# Designing an antibody against a glutaredoxin surface

How can an antibody grip a surface where charged and oily side chains lie side by side? Covering hydrophobic groups is generally favorable, but polar groups that lose their water need new partners. This site, on a glutaredoxin domain-containing protein from Saccharomycetaceae, mixes both kinds across helices, loops and a strand.

Target sequence: MVSQETINHVKDLINEKDVFVASKSYCPYSKAALNTLFTELNVPTSKALVLQVNQLPEGSDIQDALLELTGQRTVPNIYIKGKHIGGNDDLQILKQSGKLEKLLEGILE

Starting antibody Fv: VH: EVQLQQSGPELVKPGASVKMSCKASGYTFTKYYMHWVKQKPGQGLEWIGFITPKFNLIKYNEKFKGKATLTSDKSSSTAYMELSSLTSKDSAVYYCARGEFISDAMDYWGQGTTLTVSS VL: DVLMTQTPLSLPVSLGDQASISCRSSQSVLLNNYENFLEWYLQKPGQSPKLLIYKASERASGVPDRFSGSGSGTDFTLKISRVEAEDLGVYYCFQSLYVPFTFGGGTKLEIK

This is the structural model for those sequences.
Amino acid sequence: MVSQETINHVKDLINEKDVFVASKSYCPYSKAALNTLFTELNVPTSKALVLQVNQLPEGSDIQDALLELTGQRTVPNIYIKGKHIGGNDDLQILKQSGKLEKLLEGILE
Amino acid sequence: EVQLQQSGPELVKPGASVKMSCKASGYTFTKYYMHWVKQKPGQGLEWIGFITPKFNLIKYNEKFKGKATLTSDKSSSTAYMELSSLTSKDSAVYYCARGEFISDAMDYWGQGTTLTVSS
Amino acid sequence: DVLMTQTPLSLPVSLGDQASISCRSSQSVLLNNYENFLEWYLQKPGQSPKLLIYKASERASGVPDRFSGSGSGTDFTLKISRVEAEDLGVYYCFQSLYVPFTFGGGTKLEIK
């Protein structure tokens, strides 16, 4: 069971920047999500926190906290403006429906 | 107050094109979608597409690709829909509706433009 | 395309009755616990449609609290606790997640 202290820490990370992504550096779905956000839509890196959880000693604890918060342990695990978006499939659905650009309004400026 | 003022009724012959307008006021035009919706007399609602004026992103219902063309003019806060190669099947009321920021709910609707296509 | 199936097609009521309208989508309109992209609209005779409910359960501004929306994923319900004459018209559900966005076929609320 993940500690409340870890959960609170992850909540702080989620809200530190406008965009939060828990990612694994080798995961093709994580790579696709990051490409959409940072290459295709040009989200500034200064407005995002990307955690490569496979490269962090506390990475598994972070994923456990995200599971408790959202029901999702898998990567990519994406928040925008404090709202849980989900994984890459969810991000692409928002993009295809035009909602992603709207949700990112103010961030891209 | 948010208002969407649509252009007046159109009576046209088959084969013609028509371009109808939707003038927005009372809000920042570029911060919302503009949707277009068709309603044939006595029938239900059918989504045509939307335009996002800020990003020039346009999405069509595939059924209306080639029939409808959506544009907007940011300087006049006006959205447009052009319908081409008109037939009697295009006779309907056409609504514009503002798409709410994140939810995309159509929270304000124009009064509708009635199009009648007759020989 | 996401098929939106409304039942009933016609709902005759007496004023003051409770009314319940169902909407079922052919695939989930809940984006991974983010929110349901499901709205309800009322079109009164001779008028433009008017937004009643968004996100499945949130009342739009100015909508009386006798209207409530519920459900998630594929099954949604609109309830009217005490029908008034001004509530008569055609109710449409609408999904706004998958392009093309789609309406249900409508439910006509009318006096029996």

All structures here are computed, and every verdict on binding is a prediction drawn from a modelled interface, not a measurement. Each variant is compared with the template, the best design so far. Numbering is sequential along each chain, and antibody residues are marked heavy or light.

## 1. Light L97N

Q: Light Leu97 in CDR-L3 rests against target Ile93. What does L97N do?

A: Predicted affinity decreases sharply. The variant has no reliable pose, but a polar amide is probably a poor partner for isoleucine.

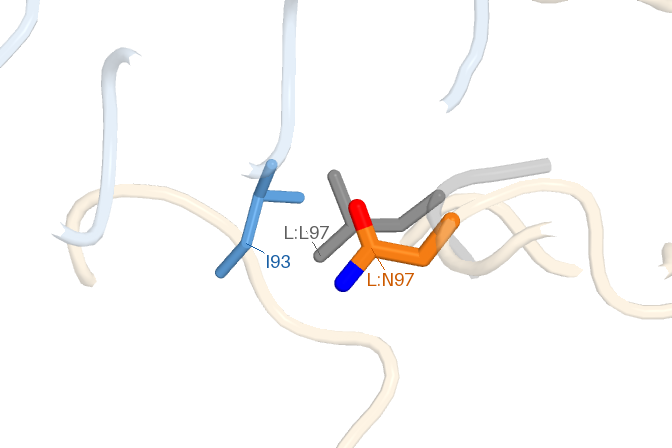
Light L97N beside target Ile93, with the old side chain gray, the new one orange and the target's residue blue. The close-ups each come from a single predicted structure, whose polar contacts are dashed; only those that persist from model to model count as bonds in the text.

## 2. Heavy T30W

Q: Heavy Thr30 in CDR-H1 has no lasting contact with the target. How does T30W fare?

A: It comes out about level in the prediction, and the template stays. Tryptophan finds no partner either, presumably because it sits too far away.

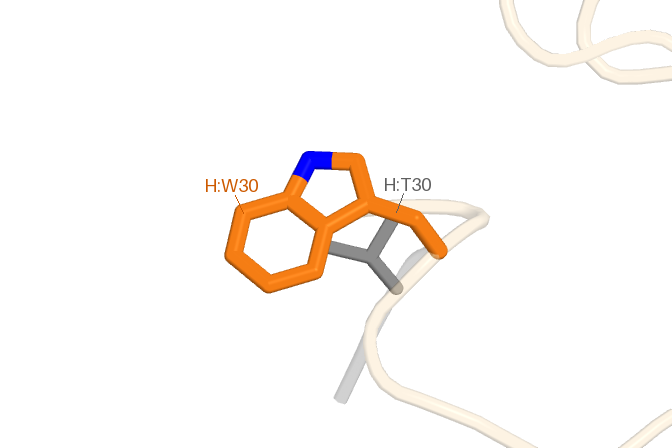
Heavy T30W, with no target residue near enough to draw.

## 3. Heavy F101Y, light N32E and N33R

Q: Heavy Phe101 in CDR-H3 touches target Lys102. In CDR-L1, light Asn32 meets target Gly86 and Asp90, while light Asn33 has no steady partner. What follows from heavy F101Y with light N32E and N33R?

A: The variant is expected to be a weaker binder, and its placement is uncertain. Repulsion between the new glutamate and target Asp90 is plausible, but no change is tested alone.

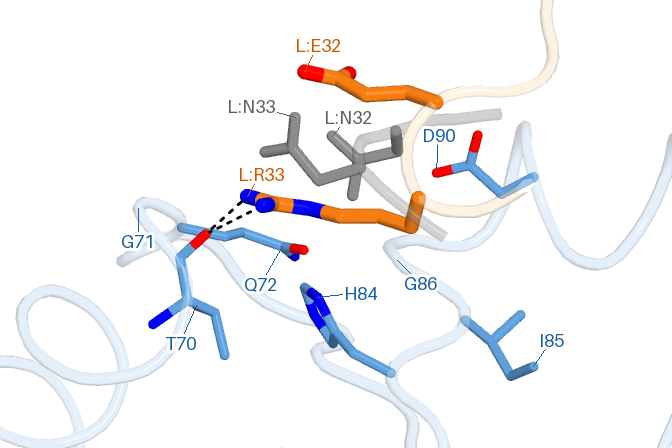
Light N32E and N33R near target Gly71, His84, Gly86 and Asp90.

## 4. Heavy T52S

Q: Heavy Thr52 in CDR-H2 makes no consistent target contact. What happens when T52S removes its methyl group?

A: Predicted affinity increases greatly, and this becomes the template. Serine also lacks a steady contact, but hydrogen bonds appear elsewhere: from the heavy Ser103 backbone to target Lys99, and from light Asn32 and Tyr34 to the target His84 backbone. The antibody may settle differently, though local contacts do not explain why.

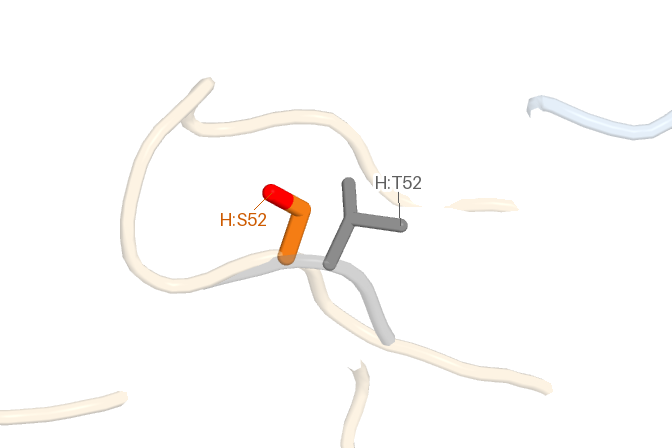
Heavy T52S, with no target residue within drawing range.

## 5. Light N33R and Y34E

Q: In CDR-L1, light Asn33 lacks a partner, while light Tyr34 lies against target Lys83 and hydrogen-bonds to the target His84 backbone. How do N33R and Y34E compare?

A: The pair comes out ahead in the prediction and is carried forward. Arginine only grazes target Thr70, Gly71 and Gln72, and glutamate just brushes target His84. Such faint contacts leave the gain unexplained.

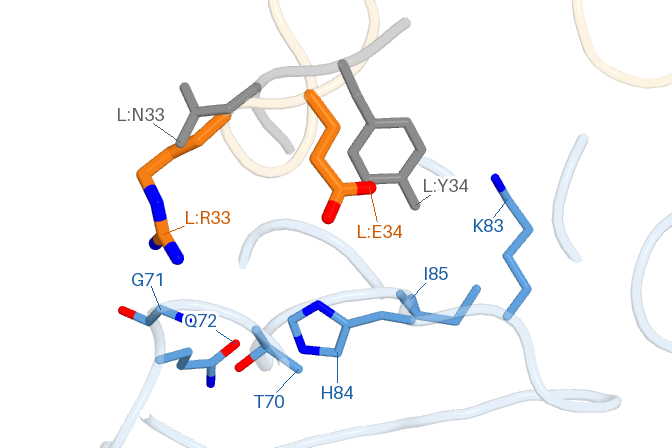
Light N33R and Y34E near target Thr70, Gly71, Gln72, Lys83 and His84.

## 6. Heavy D104R, light Y98H

Q: Heavy Asp104 in CDR-H3 forms salt bridges with target Lys99 and Lys102, and light Tyr98 in CDR-L3 touches target Ile93. What do heavy D104R and light Y98H do?

A: They are predicted to destabilize the complex severely. No dependable pose emerges. The likelier cause is the charge reversal, which would put a positive arginine beside positive lysines.

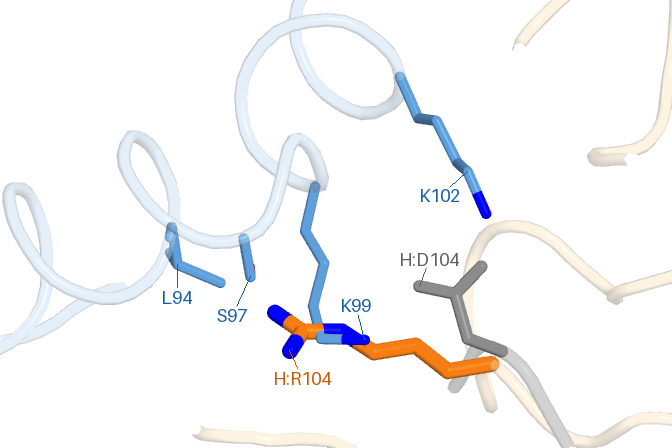
Heavy D104R laid onto the earlier design's pose, near target Lys99 and Lys102.

## 7. Heavy Y33S and F55M, light Y98H

Q: Heavy Tyr33 in CDR-H1 touches target Gly98 and Lys102, hydrogen-bonding to the glycine's backbone. Heavy Phe55 in CDR-H2 meets target Glu101 and Glu105, and light Tyr98 meets target Ile93. What comes of heavy Y33S and F55M with light Y98H?

A: This variant is expected to be a stronger binder and becomes the template. Serine hydrogen-bonds to target Lys102, while methionine and histidine keep their predecessors' partners. Heavy Phe50 and Leu57 now reach that lysine too. Removing the heavy Tyr33 ring may make room for it, although no change can take sole credit.

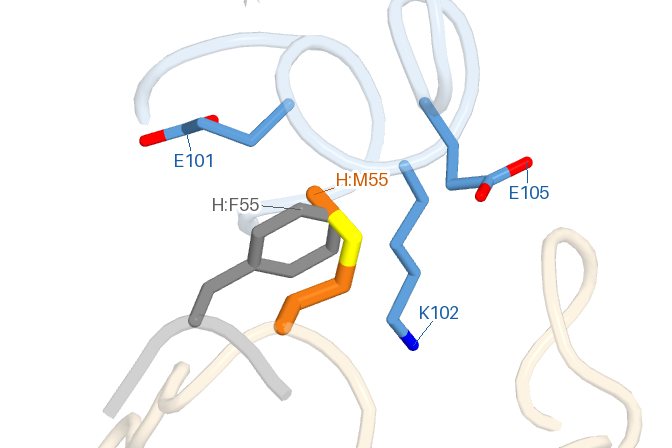
Heavy F55M beside target Glu101, Lys102 and Glu105.

## 8. Heavy D104L

Q: Heavy Asp104 still pairs with target Lys99 and Lys102. What is the effect of D104L?

A: The variant falls far behind in the prediction. Leucine leans on target Lys99, but the aspartate's salt bridges are gone, as is the hydrogen bond from heavy Ser33 to target Lys102. Nonpolar contact apparently cannot replace the negative charge.

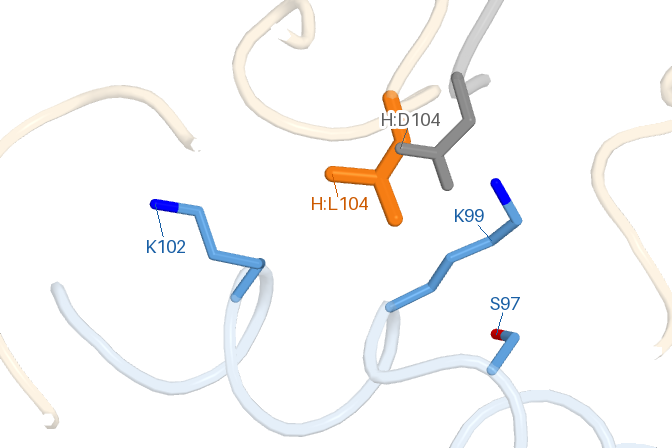
Heavy D104L beside target Ser97, Lys99 and Lys102.

## 9. Heavy S33G, light L31I

Q: Heavy Ser33 hydrogen-bonds to target Lys102, and light Leu31 in CDR-L1 sits against target Asp90, Ile93 and Leu94. How do heavy S33G and light L31I fare?

A: Predicted affinity hardly moves, so the template stays. Glycine loses the hydrogen bond, while isoleucine keeps leucine's partners. That bond may be dispensable, or new packing by light Asn32 and Leu97 may offset its loss.

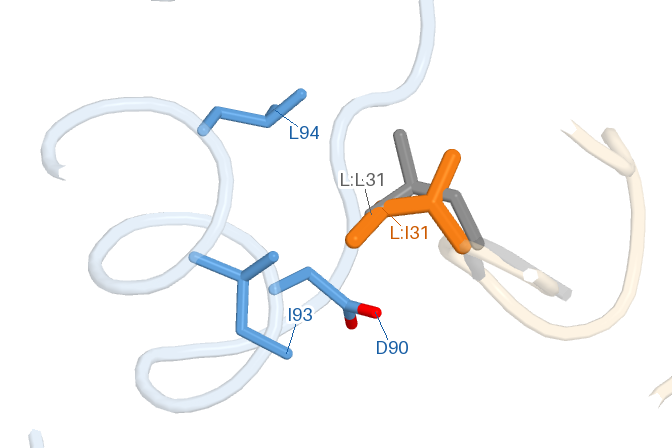
Light L31I beside target Asp90, Ile93 and Leu94.

## 10. Heavy D104W

Q: What if D104W puts a broad aromatic ring in place of heavy Asp104, the salt-bridge partner of target Lys99 and Lys102?

A: A much weaker binder is expected. Tryptophan touches both lysines but cannot balance their charge. Together with the leucine and arginine variants, this suggests that an acid matters more here than bulk.

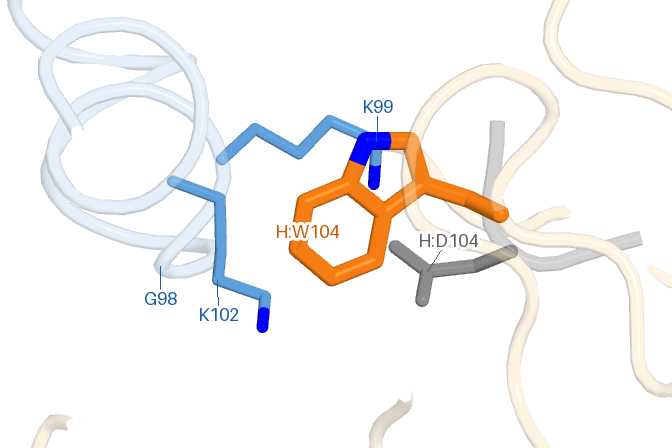
Heavy D104W beside target Gly98, Lys99 and Lys102.

## 11. Heavy S52L

Q: Heavy Ser52 now just skims target Lys102. What does the larger side chain of S52L do?

A: The prediction is essentially unchanged, and serine stays. Leucine makes fuller contact with the lysine, so this template seems to have room for it without benefiting.

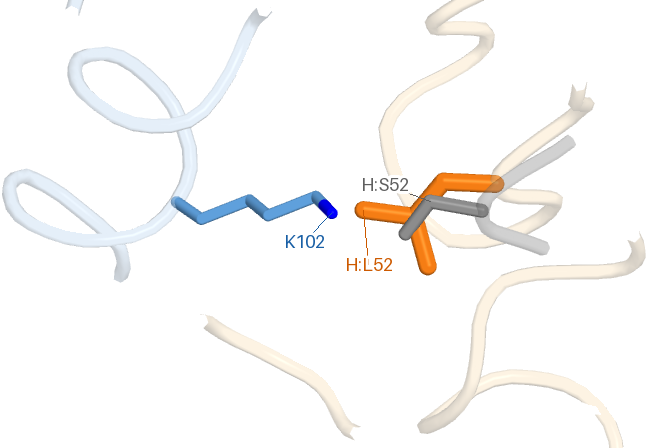
Heavy S52L beside target Lys102.

## 12. Light L31A

Q: Light Leu31 lies across target Asp90, Ile93 and Leu94. What happens when L31A shortens it?

A: Predicted affinity decreases. Alanine holds none of those contacts, and neighboring light Asn32 loses its hydrogen bonds to target His84 and Ile85. A larger aliphatic side chain, leucine or isoleucine, probably both covers the helix and steadies the loop.

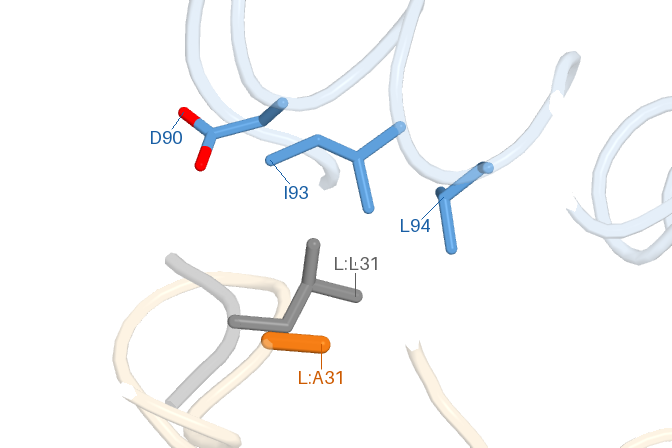
Light L31A near target Asp90, Ile93 and Leu94.

## 13. Heavy S52T and M55F, light H98Y

Q: Heavy Ser52 grazes target Lys102, heavy Met55 meets target Glu101 and Glu105, and light His98 touches target Ile93. What if heavy S52T and M55F and light H98Y restore the starting residues?

A: The prediction is roughly a tie, and the template is retained. Threonine touches target Lys102, phenylalanine meets target Lys102 and Glu105, and tyrosine stays on target Ile93. This hints that heavy Y33S mattered most in variant 7, and that the earlier benefit of heavy T52S depended on its surroundings.

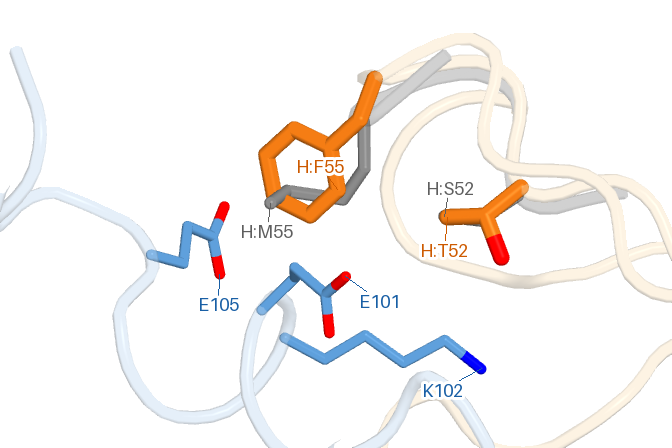
Heavy S52T and M55F near target Glu101, Lys102 and Glu105.

## 14. Heavy L57D, light F101W

Q: Heavy Leu57 in CDR-H2 contacts target Gly98, Glu101 and Lys102, while light Phe101 in CDR-L3 rests on target Ser97. How do heavy L57D and light F101W fare?

A: They are predicted to destabilize the complex greatly. Aspartate lands near the likewise negative target Glu101, and tryptophan only brushes target Ser97 and Lys99. Repulsion and poorer packing may both contribute.

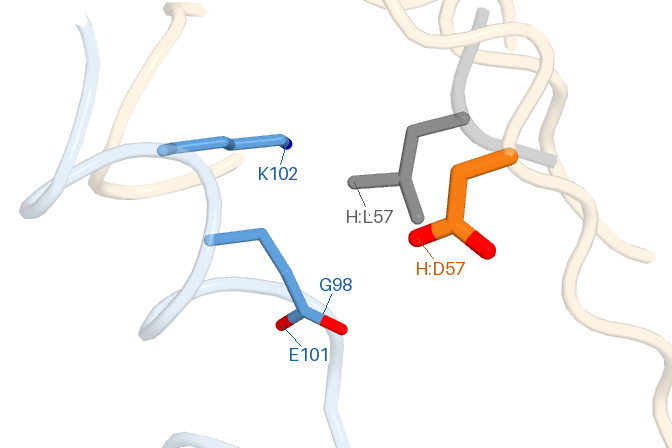
Heavy L57D near target Gly98, Glu101 and Lys102.

## 15. Light N32I and S96D

Q: Light Asn32 hydrogen-bonds with target His84, Ile85 and Asp90, and the backbone of light Ser96 in CDR-L3 does so with target Lys99. What follows from N32I and S96D?

A: The variant comes out behind in the prediction. Isoleucine trades the asparagine's bonds for contact with target Leu94, while aspartate keeps the serine's backbone bond. The lost polar network is the likelier cause, though the changes are not separated.

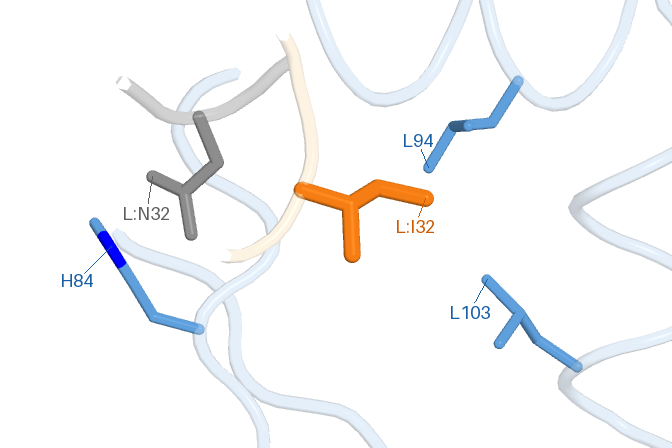
Light N32I near target His84, Leu94 and Leu103, with the old binder laid onto the new pose.

## What this target wants

Variant 7 is the best overall, with a confidently modelled interface and far higher predicted affinity than the start. It carries heavy Y33S, T52S and F55M, and light N33R, Y34E and Y98H.

Final antibody Fv: VH: EVQLQQSGPELVKPGASVKMSCKASGYTFTKYSMHWVKQKPGQGLEWIGFISPKMNLIKYNEKFKGKATLTSDKSSSTAYMELSSLTSKDSAVYYCARGEFISDAMDYWGQGTTLTVSS VL: DVLMTQTPLSLPVSLGDQASISCRSSQSVLLNREENFLEWYLQKPGQSPKLLIYKASERASGVPDRFSGSGSGTDFTLKISRVEAEDLGVYYCFQSLHVPFTFGGGTKLEIK

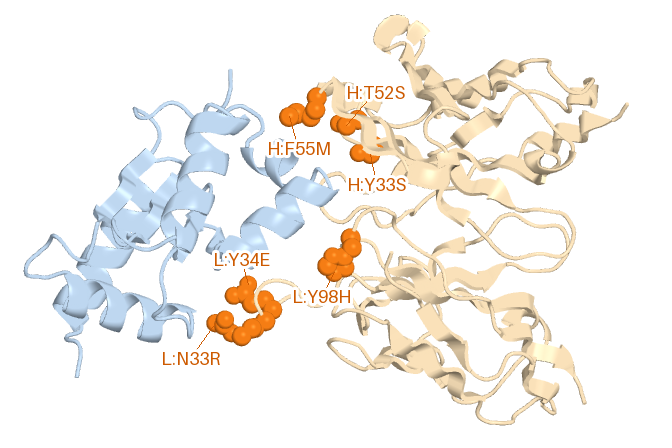
The final complex, with the target pale blue, the binder pale orange and side chains that differ from the start as orange spheres.

Most clearly, the predictions favor aspartate at heavy 104, facing target Lys99 and Lys102. They also favor sizeable aliphatic side chains at light 31 and 97, against the helix bearing target Ile93. Less directly, combined changes support a hydrogen-bonding asparagine at light 32 beside the target's strand, leucine at heavy 57, phenylalanine at light 101 and a small residue at heavy 33. Heavy 52, heavy 55 and light 98 appear tolerant in the final setting.

The predictions argue against removing the acid at heavy 104, shrinking light 31 or making light 97 polar, and more tentatively against placing acids beside target Asp90 or Glu101.